The starting design is a 79-residue minibinder that lays its helix across the strands of its target, a DUF6318 domain-containing protein.

Target sequence: MTKRNRLTAILSAACLLATLTACTEGSPAAGRPDSTADGTNSTPTTIPTPSSPSVPAATTAPERPAAARGLDLASAEAFYRHYVDLMNYAAKTGQTSELLAASDPGCEGCKEYAGYVSKVNEANGGIRGDYTEKVKEVSELVRGESGRVGGSAVVTVGAYTSRTSPSAEPVVSKAKEYTEEIALSPSDGNWVMYEIQLESR

Starting binder: GREVLERITLITKVNGGPVRAVFDIFRADENDPTRFDAELRLFDAATGEGLLEREVPDIPRRSAERLKAFFLAPFGPDQ

Structure prediction before any mutation:
Amino acid sequence: MTKRNRLTAILSAACLLATLTACTEGSPAAGRPDSTADGTNSTPTTIPTPSSPSVPAATTAPERPAAARGLDLASAEAFYRHYVDLMNYAAKTGQTSELLAASDPGCEGCKEYAGYVSKVNEANGGIRGDYTEKVKEVSELVRGESGRVGGSAVVTVGAYTSRTSPSAEPVVSKAKEYTEEIALSPSDGNWVMYEIQLESR
Amino acid sequence: GREVLERITLITKVNGGPVRAVFDIFRADENDPTRFDAELRLFDAATGEGLLEREVPDIPRRSAERLKAFFLAPFGPDQ
């Protein structure tokens, strides 16, 4: 038995089966209706926007910080945090071009998130409340032989109200904690998001 | 322990060092065949030392298969 043959057989089977599942479970996690209009039972006393004005202005996208440039593990974590900033900017403004430019073209979670925040912004000029993803912690990042990095994070999304069309009834979502699974890949000397999804805890 | 329903083992490099990666799917609940645990363990390939363990308990099959793709993405042979 050769080591290479085991690896090849295992990896080819895994790649094809999992990708379809990602589209249905993770992408609209931050937009998922938490169906309780009466979020009084689990009140995050924290207001959806404890975030100070340090969030970039609504008219300008966050720029990739110097720490997020390059292809080492420190830059991978810095890039992930920057990507969350891009997600939050897209949610606030409906402007998704910078988010998608930082995403692999095959990233289903990236595309689903971008489509959701664009649609909600078209419908009512934004999402009301604290639709802000905040990173609590990032796992140890693992870079393997493919050059890709894998990891996870514990994130929170605050309470918010959203509407997907002018005539749609507003959806109220409670503050919630998630595990966010991520994979990053190299592209032109920097990291991009290869795949991302939220999992309820 | 738990019954291993699926195991994938890879010998590869992680963060520049030789690593044995083991991804397991277990039955989460003996009375519910639709619930699974997924676990990734990394070991130093030379010494056998445990380097990392991640487990996501009590998930449906689709999530377990999806985590397989994400947990193993760094170890793929292409790209």

Binder Lys13 and Asn15 pair backbone to backbone with target Glu145 and Arg143. From the binder's helix, Phe70 rests on target Glu181, Glu195 and Gln197, and Phe75 on target Val142. All structures and outcomes here come from computation, not experiment. Each variant mutates the parent sequence, meaning the best binder so far, and is compared with it.

## F75L

Q: Were the binder to carry F75L, how would it fare against the parent sequence?

A: Likely worse. Phe75 sits against target Val142, and with leucine no reliable pose emerges. The smaller side chain may be a poor substitute for the ring's broad surface, so Phe75 stays.

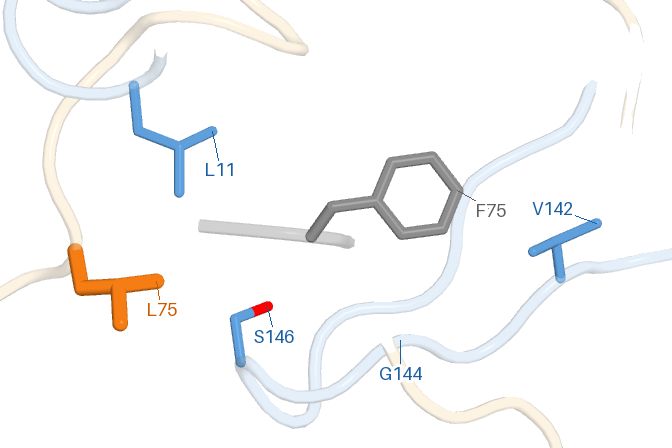
F75L on the parent's pose, with the old side chain gray, the new one orange, and target Leu11, Val142, Gly144 and Ser146 blue. In every panel, a dashed line is a polar contact in that particular model; some don't hold up in repeat predictions, and the text doesn't count them.

## P74I

Q: Weaker or stronger: the binder with P74I?

A: Much stronger, by prediction. This helix position gives up proline's backbone pairing with target Glu145 and Ser146, keeps a hydrogen bond to Ser146, and now packs against target Gly150 and Ala183. Those small residues probably leave room for a branched hydrophobic group. As the pose adjusts, binder Arg54 also bonds to target Ser152. P74I joins the parent sequence.

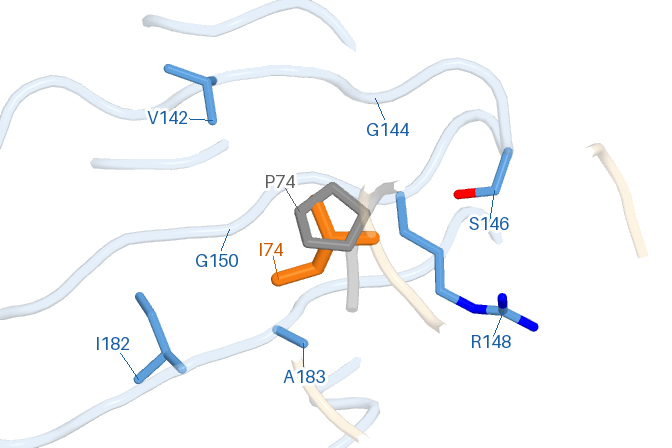
P74I among target Ser146, Arg148, Gly150 and Ala183.

## A73D

Q: Should the A73D variant be considered a downgrade from the parent sequence?

A: Yes, a large predicted downgrade. Aspartate keeps this helix position's backbone hydrogen bonds to target Ser146 and Arg148 and its contact with target Tyr194, yet the binder sits differently. Those contacts don't explain the loss, though a charge may be costly to bury here.

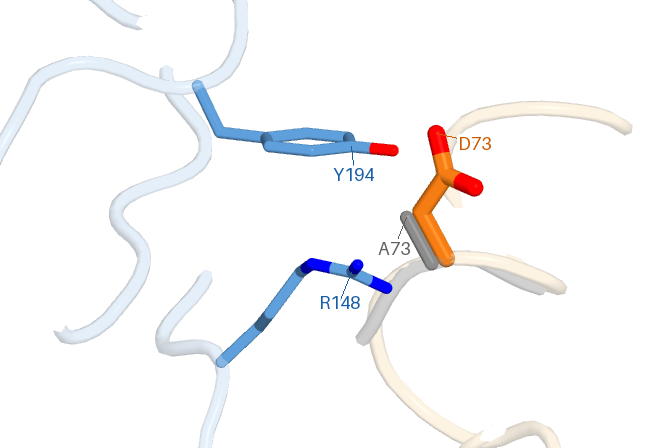
A73D beside target Arg148 and Tyr194, with the parent laid onto the new pose.

## I25H

Q: Would the I25H variant be a stronger or a weaker candidate for binding?

A: Weaker, the modelling suggests. Neither residue at this second-strand position holds a target contact. The binder shifts toward target Ile10 and Ala14, while its Arg54 loses target Ser152 and Glu181 and its Phe75 loses target Val142. Histidine may disturb the binder's own packing.

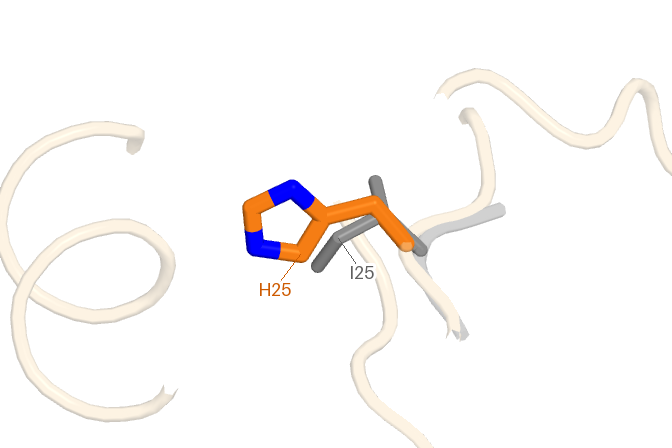
I25H, with the parent laid onto the new pose and no target residue nearby.

## L10M and D24Y

Q: I'm tempted to drop the variant with L10M and D24Y. Would I miss a better binder?

A: No, drop it; predicted binding declines. These positions, on the first and second strands, have no lasting target contact before or after. Still, the pose moves, parting binder Arg54 from target Ser152, binder Phe70 from target Ile196, and binder Phe75 from target Val142. Either mutation could be responsible.

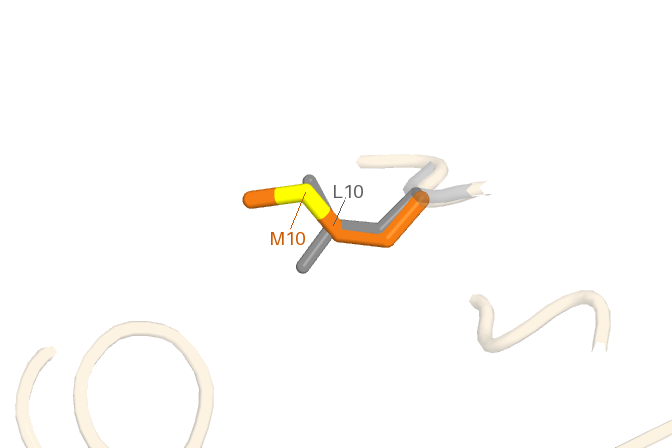
L10M, with the parent laid onto the new pose and no target residue in range.

## G50L and V56R

Q: If the binder carried G50L and V56R, how would it compare with the parent sequence?

A: Likely better. On the binder's fourth strand, Val56 only grazes target Glu181 and Glu199, whereas the long, positive arginine forms salt bridges with both. Binder Ile74 also gains target Arg148, and loop position 50 remains unengaged. Charge pairing is the plausible cause, although V56R is not tested alone. Both mutations carry forward.

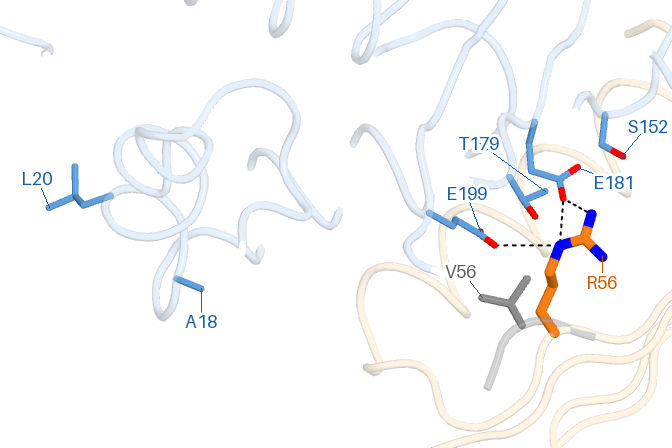
V56R near target Ser152, Thr179, Glu181 and Glu199.

## F70Y

Q: Is the binder weaker or stronger with F70Y?

A: Weaker, as modelled. Binder Phe70 now spans target Glu181 to Ala183 and Glu195 to Gln197. Tyrosine adds hydrogen bonds to the backbone of target Glu181 and Gln197, but stops packing against Ile196 and Gln197. Making room for the hydroxyl seems to cost more than its bonds repay.

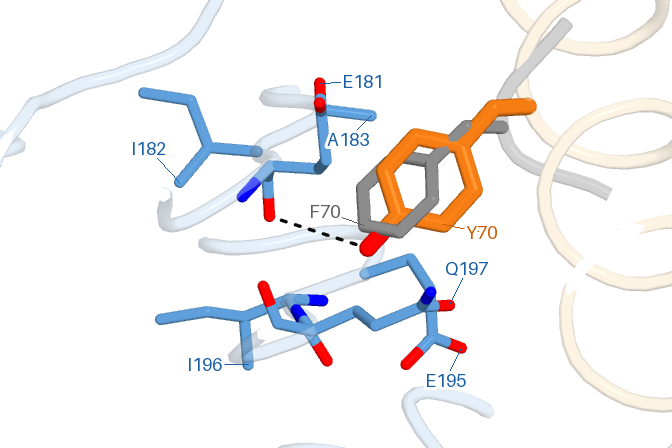
F70Y against target Glu181 to Ala183 and Glu195 to Gln197.

## R62H

Q: Does the R62H variant count as a downgrade?

A: No, it is predicted to be a lateral move. In the binder's helix, Arg62 merely brushes target Glu25 and Glu112, while histidine meets target Ser35 in a shifted pose. Neither arrangement appears to matter much, and the parent sequence stands.

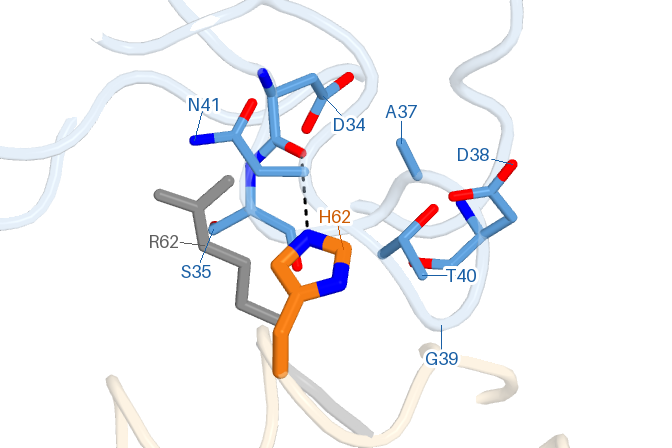
R62H near target Asp34, Ser35 and Asp38, with the parent laid onto the new pose.

## R62L, A73G and G76N

Q: Would R62L, A73G and G76N together make a stronger or a weaker candidate?

A: Weaker, it seems from the prediction. Binder Gly73 adds a backbone bond to target Ser146 but loses alanine's contact with target Tyr194. Binder Leu62 hardly reaches the target, and loop residue Asn76 loses glycine's faint touch on target Ser146. New contacts form elsewhere, including a salt bridge from binder Arg66 to target Glu195, but binder Phe70 slips off target Ile182. Glycine may loosen the helix, though its effect is not isolated.

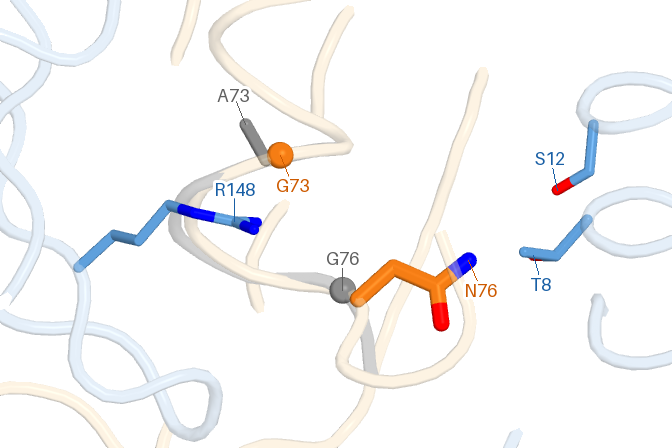
A73G and G76N near target Thr8, Ser12 and Arg148, with the parent laid onto the new pose.

## N15E, R66N and P77R

Q: Would dropping the variant with N15E, R66N and P77R mean missing a better binder?

A: No, it is expected to bind about the same. In the binder's loops, Glu15 keeps its backbone pairing with target Arg143 and adds a salt bridge there, while Arg77 newly bridges to target Glu145. Binder Asn66, however, largely loses arginine's contact with target Gln197. Gains and losses may cancel, and none of the mutations is kept.

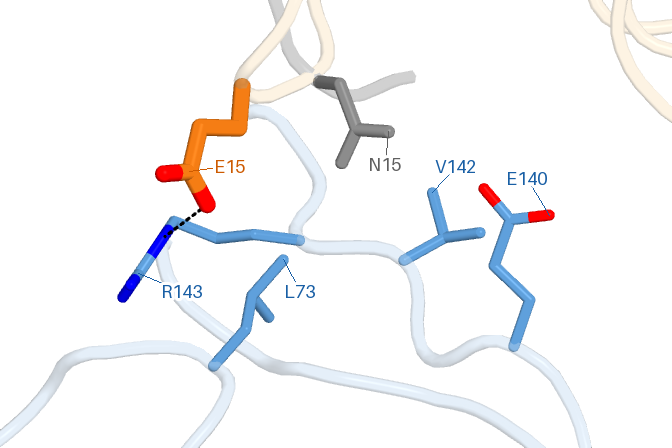
N15E beside target Leu73, Glu140, Val142 and Arg143.

## F75R

Q: Were the binder to carry F75R, how would it fare?

A: Likely far worse than the parent sequence. With a flexible, charged chain replacing the ring on target Val142, the binder cannot be placed with confidence. Taken with F75L, this suggests that the ring's shape matters as well as its nonpolar character.

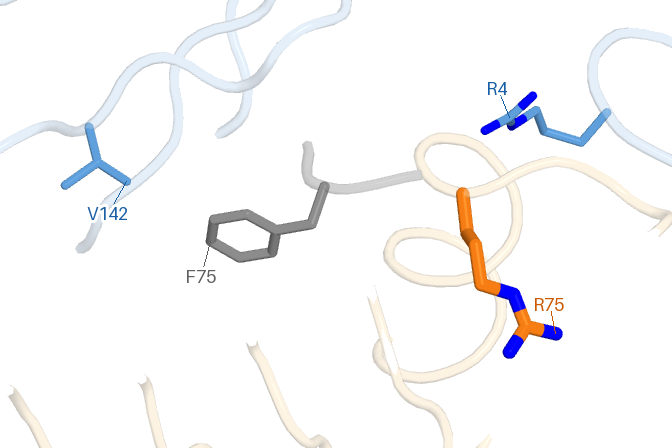
F75R on the parent's pose, with target Arg4 and Val142.

## R62L, A73Y and Q79W

Q: Weaker or stronger: the binder with R62L, A73Y and Q79W?

A: Stronger, by prediction. Binder Tyr73 keeps alanine's contacts with target Arg148 and Tyr194 and extends to target Leu7 and Glu195. At the binder's tail, Trp79 lies against target Lys3, where glutamine had no stable partner. Binder Leu62 holds no contact, while binder Arg66 gains a salt bridge to target Glu199. Added aromatic surface probably helps, but the credit belongs to the set, and all three enter the parent sequence.

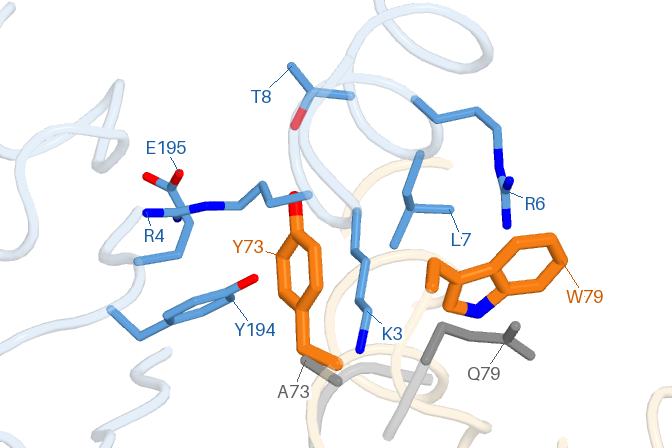
A73Y and Q79W with target Lys3, Leu7, Tyr194 and Glu195.

## T12K and P60Q

Q: Should we regard the variant with T12K and P60Q as a downgrade?

A: Yes, a severe one as computed, with no dependable pose. Thr12, on the binder's first strand, hydrogen-bonds to target Glu145, whereas binder Pro60 sits in a loop without a steady partner. Losing that bond or the proline's rigidity could each be at fault.

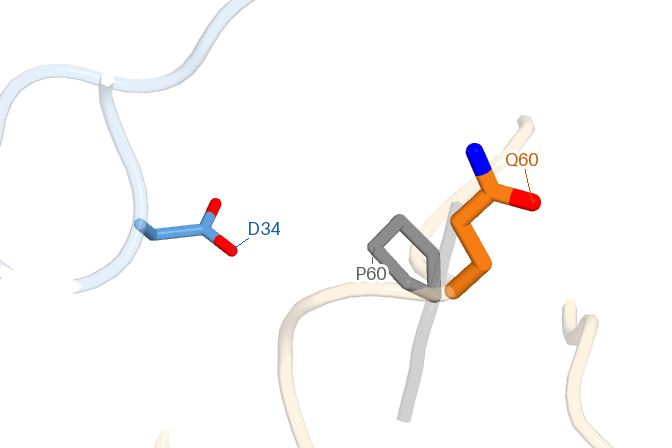
P60Q on the parent's pose, near target Asp34.

## I74V

Q: Would the I74V variant be a stronger or a weaker candidate?

A: Neither; it is modelled as equivalent. Valine, one carbon shorter, keeps target Val149 and Gly150 but no longer reaches target Arg148 or Ala183. A compact branched side chain seems sufficient. The parent sequence retains Ile74.

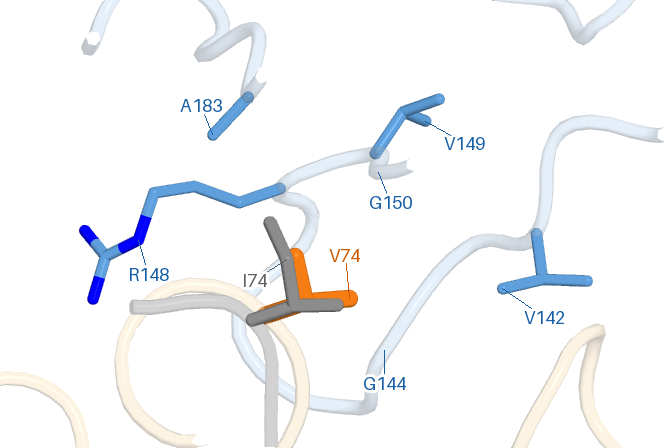
I74V among target Arg148, Val149, Gly150 and Ala183.

## V14I, S63G and F70S

Q: I'm tempted to drop the variant with V14I, S63G and F70S. Would I miss a better binder?

A: No; predicted binding falls sharply. Binder Ser70 only skims target Ala183 and Glu195, leaving the ring's broad patch largely uncovered. Binder Ile14 still meets target Val142, and helix residue Gly63 trades serine's bond to target Glu199 for a backbone bond to target Gln197. Despite some new contacts elsewhere, binder Thr12 and Asn15 lose their hydrogen bonds. The missing ring is the likeliest cause, but it is not isolated.

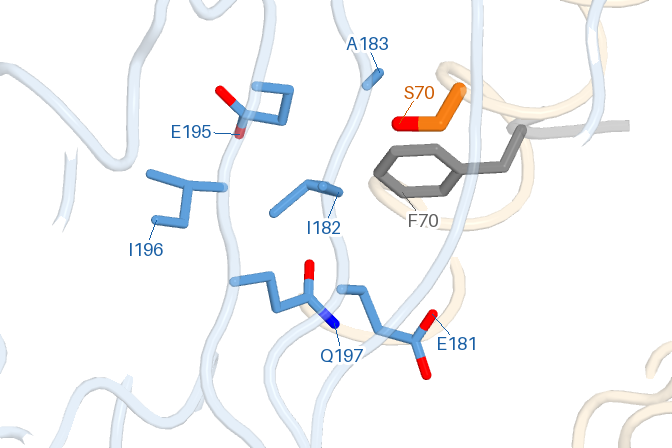
F70S facing target Glu181 to Ala183 and Glu195 to Gln197.

## I74W

Q: If the binder carried I74W, how would it compare with the parent sequence?

A: Likely far worse. Isoleucine nestles among target Arg148, Val149, Gly150 and Ala183, whereas tryptophan just grazes target Glu181 in a different pose. A site that accepts isoleucine and valine is probably too tight for it.

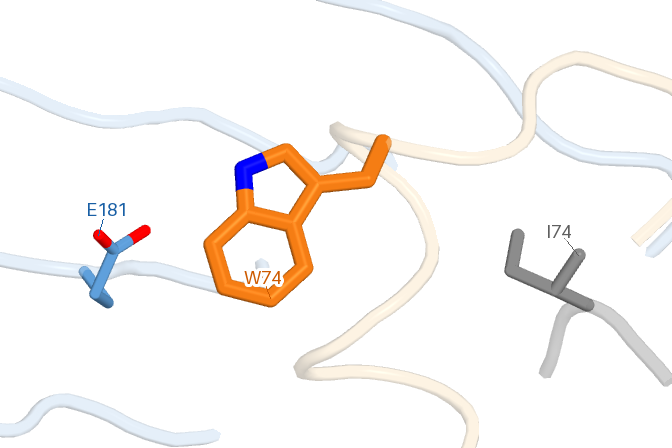
I74W near target Glu181, with the parent laid onto the new pose.

## What the predictions favor

The best design carries G50L, V56R, R62L, A73Y, P74I and Q79W. It ranks far above the start, with a confidently predicted interface.

Final sequence: GREVLERITLITKVNGGPVRAVFDIFRADENDPTRFDAELRLFDAATGELLLERERPDIPRLSAERLKAFFLYIFGPDW

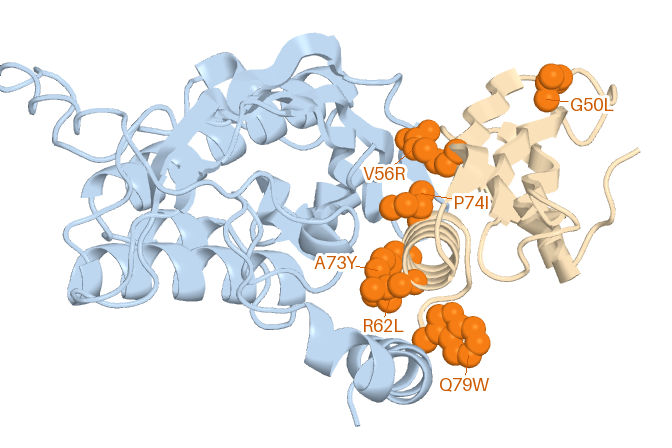
The final complex, with the target pale blue, the binder pale orange and side chains that differ from the start as orange spheres.

The predictions favor a binder helix with closely fitted hydrophobic side chains. That means phenylalanine at 70 across the target's strands, isoleucine or valine at 74 over target Gly150, and phenylalanine at 75 on target Val142. Tyrosine at binder position 73 and tryptophan at 79 reach the target's N-terminal helix, while arginine at 56 ends up pairing with target Glu181 and Ser152. These last three are supported only in combination with other mutations.

The predictions also favor preserving binder Thr12 through Asn15, which hold target Val142, Arg143 and Glu145. On the binder, they argue against tyrosine and probably serine at 70, aspartate at 73, proline or tryptophan at 74, and leucine or arginine at 75. Extra salt bridges do not always improve predicted binding, and strand mutations away from the interface can still pull useful contacts apart.